Design review of a minibinder for bacteriophage f237 ORF10

The target is bacteriophage f237 ORF10, from Rheinheimera.

Target sequence: MFSADMLAELKKAKGYSKDAEILEVLPKSTRSIVSEIKSGKRHLTEEQALFIAHECGLNVQWVLVQLAEETAKTEEAKTVWHDLAKKIRRSATAALLAVIVIFGGLNQNSEPSALGV

Starting binder: MSRAEEMFEAIVEKLKNMPKPSEKDLRELVEKLWRLLKRQMSVKEAVEDLREVRDILKRKRRKSYRYRVLYRIMRYVLRKAEEEAAQ

A model of the two together, with the target as the first chain:
């Protein structure tokens, strides 16, 4: 579940070992709210999700689209949000691959032995 | 559309200023690209996509020495990324 995964991301990013440490930083959180998110009974608010995105350096658009998918009330809406999140992922991976392909294809005067192995 | 395209353009501009990059420079580039990838997806998804890129480089490694070096570096970075994802 996305909201629970975001709590885990916050703990990892801040080096927390206890859920109680989440309560000290996550806006409008209580022990019961955190417990319910972890069990899947509740989802993050937009404010809480944005806080985690900023603290973890995550793409804000990706985080909001993931939250929209999780909270959508119909399978059609969930599919639309899921496909948008995949487009964000695919665009980033395509950019990475393009950089590598362009760089690997550049004409350089380097000898093979200069780069070793 | 695309924050990914903006990231790509910035990296390409940086590469134009590296006519003879060292292996260290190439490793730093691949590691930077890995960090940018992680911002756009879950860590598990990023590892999956990095494996796909590694496999593409494997097929290209015979086309140039630079592709062979990039393949070796990608294997190293992927191993580290898989360790990170397991934690």
């Amino acid at each position: 579940m996305f909201s629970a995964d975001m709590l885990a991301e916050l703990k990892k990013a801040k080096g927390y070992s206890k859920d109680a440490e989440i309560l000290e930083v996550l806006p409008k959180s209580t022990r019961s709210i955190v417990s319910e998110i972890k069990s899947g009974k509740r989802h993050l608010t937009e404010e809480q999700a944005l806080f985690i995105a900023h603290e973890c350096g995550l793409n804000v658009q990706w985080v909001l689209v993931q939250l929209a998918e999780e909270t959508a009330k119909t399978e059609e809406a969930k599919t639309v949000w899921h496909d948008l999140a995949k487009k964000i992922r695919r665009s980033a991976t395509a950019a990475l691959l393009a950089v590598i392909v362009i760089f690997g294809g550049l004409n350089q005067n380097s000898e093979p032995s200069a780069l070793g192995v | 559309m695309s924050r990914a395209e903006e990231m790509f353009e910035a990296i390409v501009e940086k590469l134009k200023n590296m006519p003879k990059p060292s292996e260290k420079d190439l490793r730093e580039l691949v590691e930077k690209l890995w960090r940018l990838l992680k911002r756009q997806m879950s860590v598990k998804e990023a590892v999956e996509d990095l494996r796909e890129v590694r496999d593409i480089l494997k097929r290209k490694r015979r086309k140039s020495y630079r592709y062979r070096v990039l393949y070796r570096i990608m294997r190293y970075v992927l191993r580290k990324a898989e360790e990170e994802a397991a934690q």

All structures and outcomes here are computed predictions, not experimental measurements.

Round 1 changes the binder by R3H+Y65M, and predicted binding is stronger. Position 3, in the first helix, has no persistent target contact before or after. In the fourth helix, Y65 only grazes the target's E111, and M65 has no lasting partner. The contacts do not explain the gain, but both changes carry forward in the current lead.

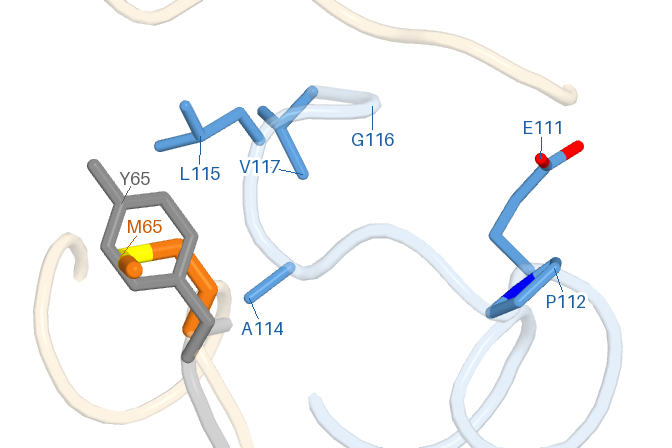
Y65M near target E111, P112 and A114, with the old side chain in gray, the new one in orange and target residues in blue. In every panel, a dashed line is a polar contact in that particular model; the text counts only contacts that most of the models share.

Round 2 tries P19R+D49N, and predicted binding is much weaker, with no reliable placement on the target. P19 is a loop residue without a regular contact. D49, in the third helix, forms a salt bridge with the target's R89 and a hydrogen bond to its T93. Asparagine keeps the size but removes the charge, a plausible cause, although losing the loop proline may also matter.

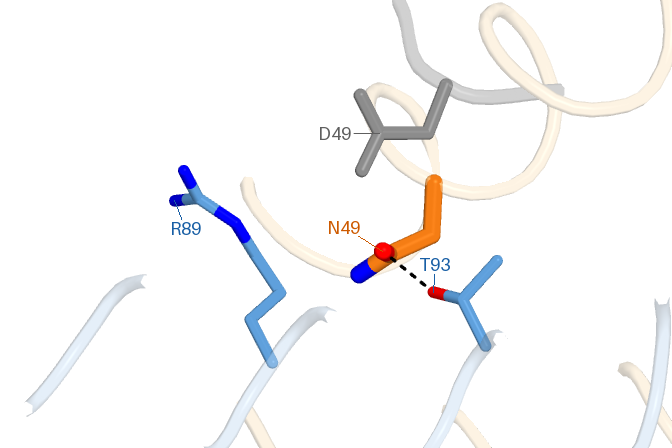
D49N beside target R89 and T93.

Round 3 makes Q40N, and the design is predicted to bind much more tightly. At the end of the second helix, Q40 hydrogen bonds to the target's N59 and rests against its A92. N40 keeps both, touches the target's I88 and adds a backbone hydrogen bond with its W62. The binder's first helix also engages, with S2 bonding to target S91, and A4 and F8 meeting target A92. The shorter amide probably lets the helices seat more closely. N40 joins the current lead.

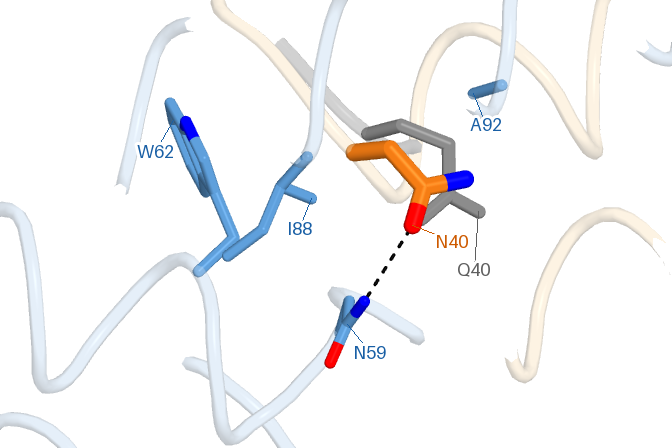
Q40N among target N59, W62, I88 and A92.

Round 4 tests L15K, which leaves predicted binding much weaker. L15, in the first helix, lies against the target's F103, whereas K15 only brushes its V101. The binder shifts, finding other nonpolar contacts but losing those just gained by its S2, A4 and F8. A charged side chain seems a poor partner for the phenyl ring. The current lead keeps L15.

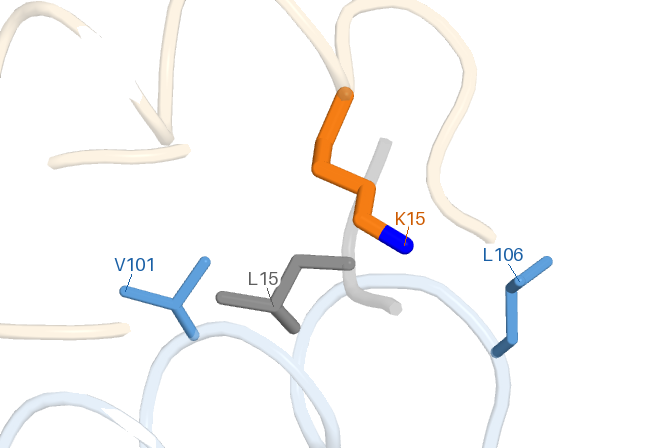
L15K near target V101 and L106, with the old binder laid onto the new pose.

With M7E+F8M in round 5, predicted binding is essentially unchanged. Position 7 has no stable target contact in either form. Next to it in the first helix, F8 covers the target's A92, A95, L96 and V99, and M8 retains all but A92. A flexible nonpolar chain appears able to stand in for the ring. Neither change is kept.

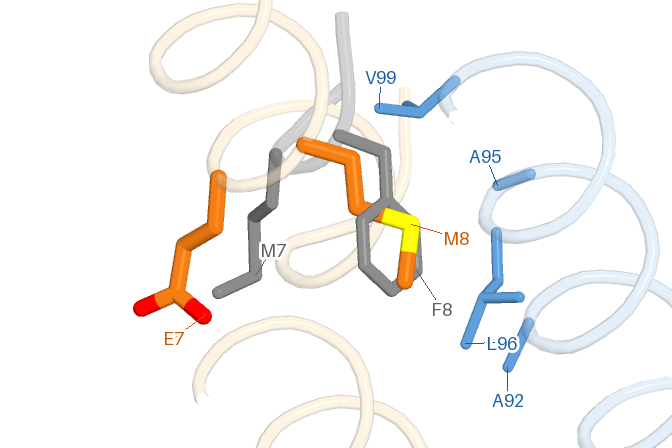
F8M and M7E, with target A92, A95, L96 and V99.

Round 6 combines L15K+L70A, and the design is predicted to bind about as tightly as the current lead. K15 again leaves the target's F103 and the binder shifts. In the fourth helix, L70 touches the target's I100, while A70 also reaches its V101, and the binder's L29 now meets target F103. Since L15K alone is costly, the smaller residue at 70 apparently compensates, perhaps by making room for another seating. The current lead stays.

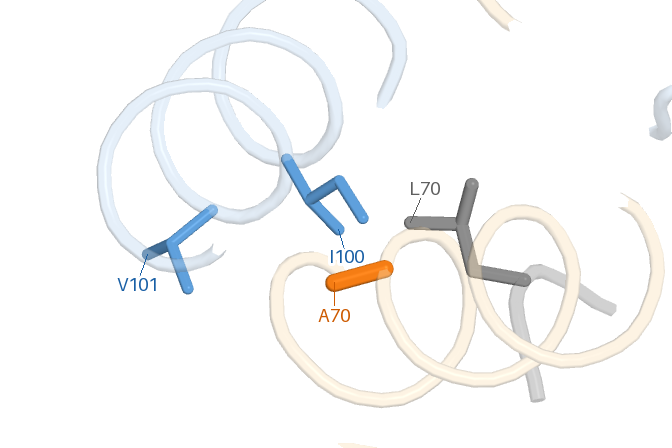
L70A beside target I100 and V101, with the old binder laid onto the new pose.

Round 7 introduces L70Y, and predicted binding is far weaker. Y70 keeps the leucine's contact with the target's I100 and adds F103. Some contacts form elsewhere, but the binder's F8 leaves target V99, its L33 leaves target I100, and its S64 loses a hydrogen bond to the backbone of target G104. The larger ring may wedge the surfaces apart, and it is not adopted.

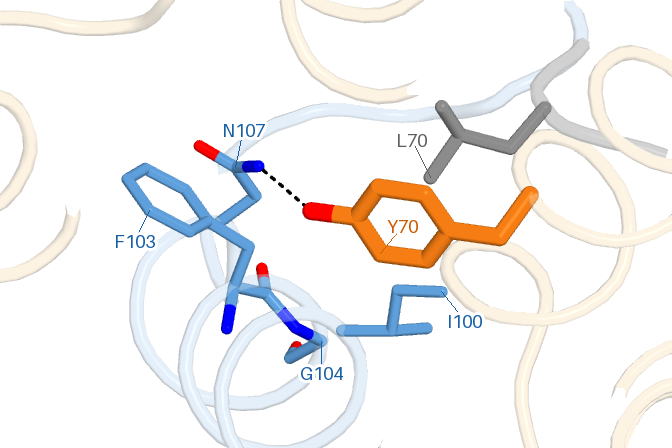
L70Y among target I100, F103, G104 and N107.

In round 8, R66K makes no real difference to predicted binding. Both side chains extend from the fourth helix along the target's F103 and G104, and lysine adds a hydrogen bond to the backbone of its L106. Either long, basic residue seems to serve, and the extra bond brings no evident benefit. R66 remains.

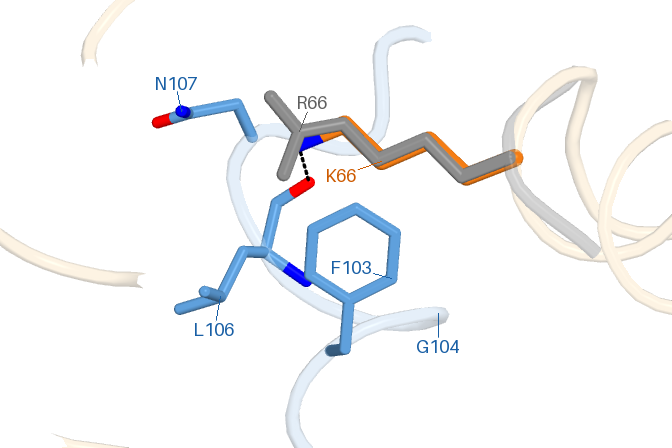
R66K with target F103, G104, L106 and N107.

Round 9 tries E5L, and predicted binding stays level. E5, in the first helix, only skims the target's S91, and L5 finds no regular partner. The binder's S2 loses its bond to target S91, while its R66 gains one to the backbone of target F103. Position 5 looks peripheral, and the change is dropped.

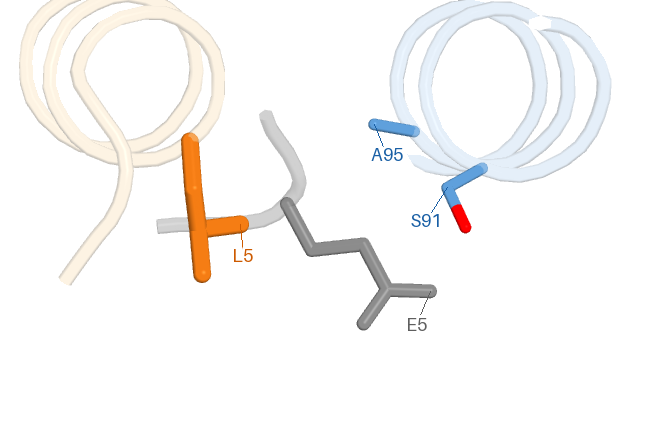
E5L near target S91 and A95.

Round 10 pairs F8A+L15Y, and the result is predicted to bind more tightly. Of the patch that F8 covers, A8 touches only the target's A95. Y15 keeps the leucine's contact with target F103, now ring against ring. The binder's L29 replaces its P21 and L26 at that phenylalanine, its L36 reaches target A92, and its Y67 loses a bond to the backbone of target V101. Less bulk at 8 and more at 15 may let the helices settle better, but neither change can be credited alone. Both enter the current lead.

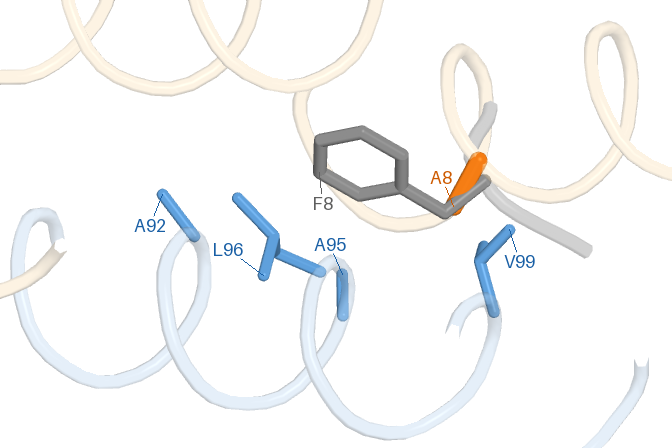
F8A facing target A92, A95, L96 and V99.

Round 11 makes A8T+Y67N, and predicted binding is weaker. T8 touches the target's A95 just as alanine does. Y67, in the fourth helix, lies against the target's G104, while N67 makes only glancing contact with G104 through L106. The binder's V12, L36 and S64 also lose contacts. Glycine leaves backbone exposed for a flat ring to cover, so losing tyrosine could be the cause, as could a branched, polar residue at 8. The pair is set aside.

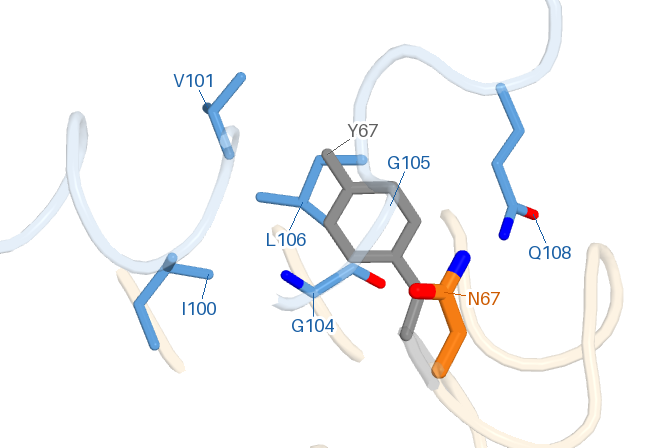
Y67N near target I100, V101, G104, G105 and L106.

For M41Y+S64H in round 12, predicted binding is much weaker, and no dependable complex emerges. Both positions are in binder loops: M41 leans on the target's R89, and S64 hydrogen bonds to the backbone of its G104. Rigid rings might crowd either site, but without a trustworthy structure the cause stays open. Neither change survives.

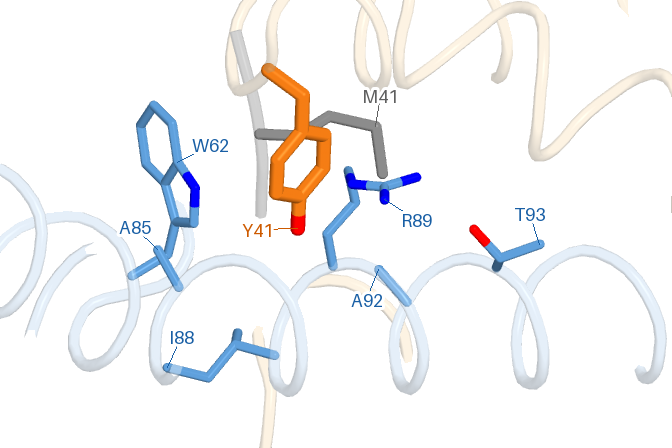
M41Y with target W62, I88, R89, A92 and T93.

Round 13 applies L33P+E45Q, and the design is predicted to bind far more weakly. From the second helix, L33 spans the target's L96, V99 and I100, while P33 reaches only L96. In the third helix, Q45 still touches the target's R89 but lacks the salt bridge of E45. The binder also shifts. Proline tends to break helices and the amide removes a charge pair, so either could be responsible. The current lead is retained.

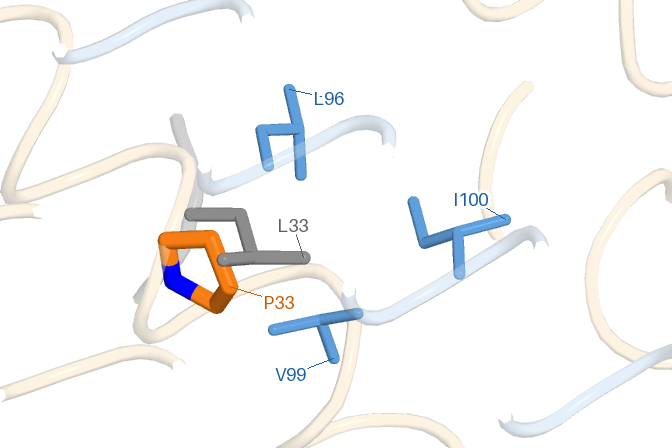
L33P opposite target L96, V99 and I100.

Round 14 tests D49Q alone, and predicted binding is again much weaker. Q49 keeps the hydrogen bond to the target's T93 but loses the salt bridge to its R89. The binder's E48 loses its own bridge to that arginine, and its L37 parts from target T93. Together with round 2, this suggests that hydrogen bonding cannot replace the negative charge here. D49 stays.

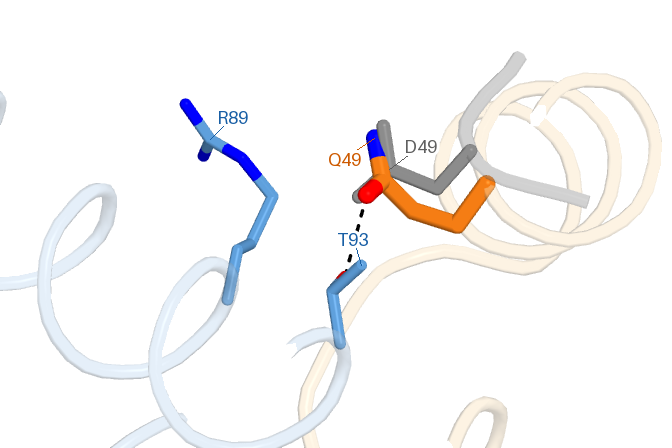
D49Q beside target R89 and T93.

With L57F in round 15, the binder is predicted to bind more weakly. Both residues reach from the third helix to the target's I100, so the ring gains no new partner. Meanwhile the binder's A8 loses target A95 and its S64 loses the bond to target G104. The added bulk probably disturbs the fit, and leucine is kept.

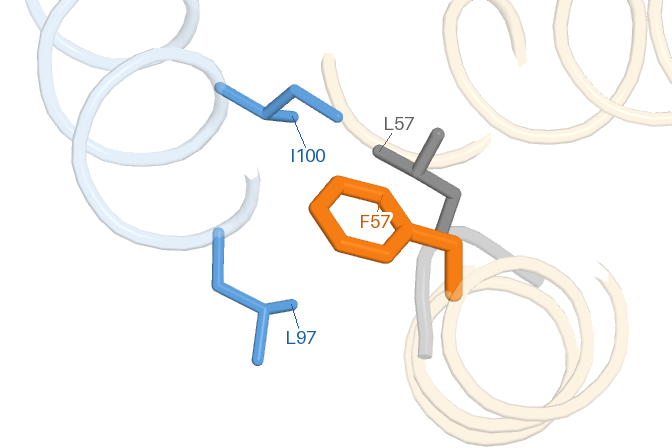
L57F next to target L97 and I100.

Round 16 tries H3A+M41F, which makes predicted binding far weaker and leaves the binder's placement uncertain. In the current lead, H3 touches the target's N59 and M41 its R89. As in round 12, a ring at 41 accompanies the loss of a credible complex, hinting that this site needs a slimmer, flexible chain. Neither round isolates that change, however, and the pair is discarded.

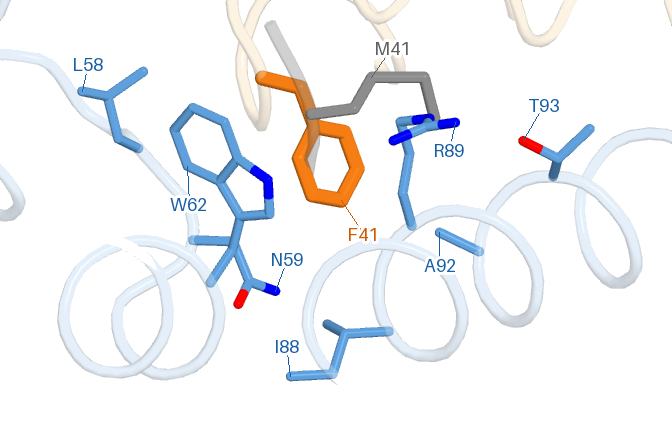
M41F among target N59, W62, I88, R89, A92 and T93.

Round 17 makes Y67W+L70I, and predicted binding holds about steady. W67 extends the tyrosine's contact with the target's G104 to I100 and V101, and hydrogen bonds to the G104 backbone. I70 only brushes the target's F103, which L70 rests against, and the binder's A8 and S64 lose their contacts. Gains and losses appear to cancel, so the current lead stands.

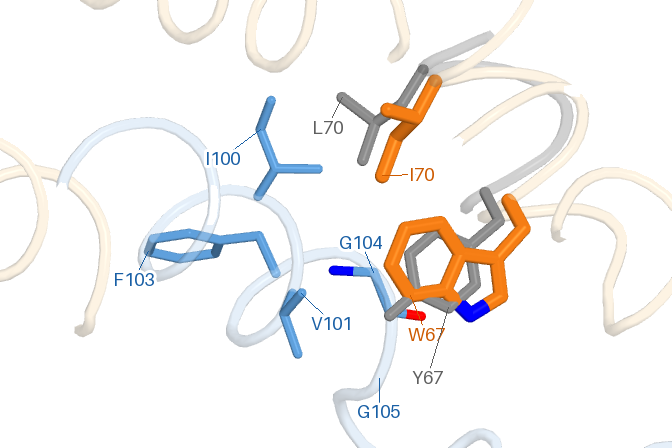
Y67W and L70I with target I100, V101, F103, G104 and G105.

The best design is the one from round 10, carrying R3H+F8A+L15Y+Q40N+Y65M. It is predicted to bind much more tightly than the starting binder, with a confidently modelled interface.

Final binder: MSHAEEMAEAIVEKYKNMPKPSEKDLRELVEKLWRLLKRNMSVKEAVEDLREVRDILKRKRRKSMRYRVLYRIMRYVLRKAEEEAAQ

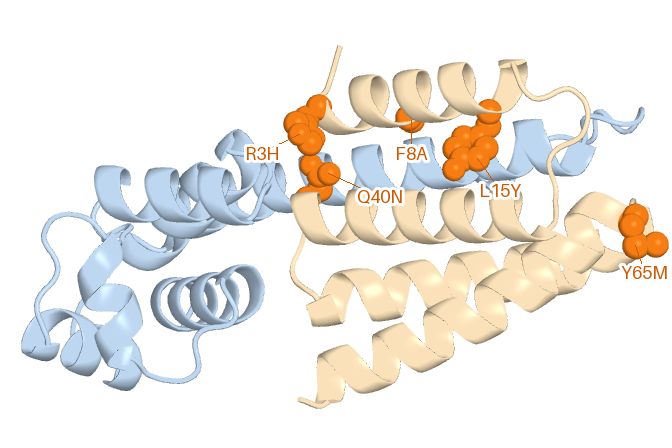
The whole final complex, with the target in pale blue, the binder in pale orange and side chains that differ from the start as orange spheres.

The predictions favor a binder that covers the target's nonpolar helix face from A92 to F103 and is anchored by polar contacts at one end. The clearest preferences are a short amide at binder position 40, beside target N59 and W62, and an acid at 49 facing target R89, with binder E45 and E48 joining that charge cluster. Aliphatic side chains at binder positions 33, 37, 53 and 57 cover target L96, L97 and I100. Target F103 is suited by binder Y15, which is favored together with A8, and by the leucines at 29 and 70. An aromatic residue at 67 appears to suit target G104.

The predictions argue against neutral amides at binder position 49, the larger rings tried at 57 and 70, and lysine at 15 without a compensating change. Rings at 41, proline at 33, loss of the acid at 45 and asparagine at 67 are also suspect, though each is tested only in a pair. Extra contacts at one position tend to bring little predicted benefit when they cost contacts elsewhere along the target's helix.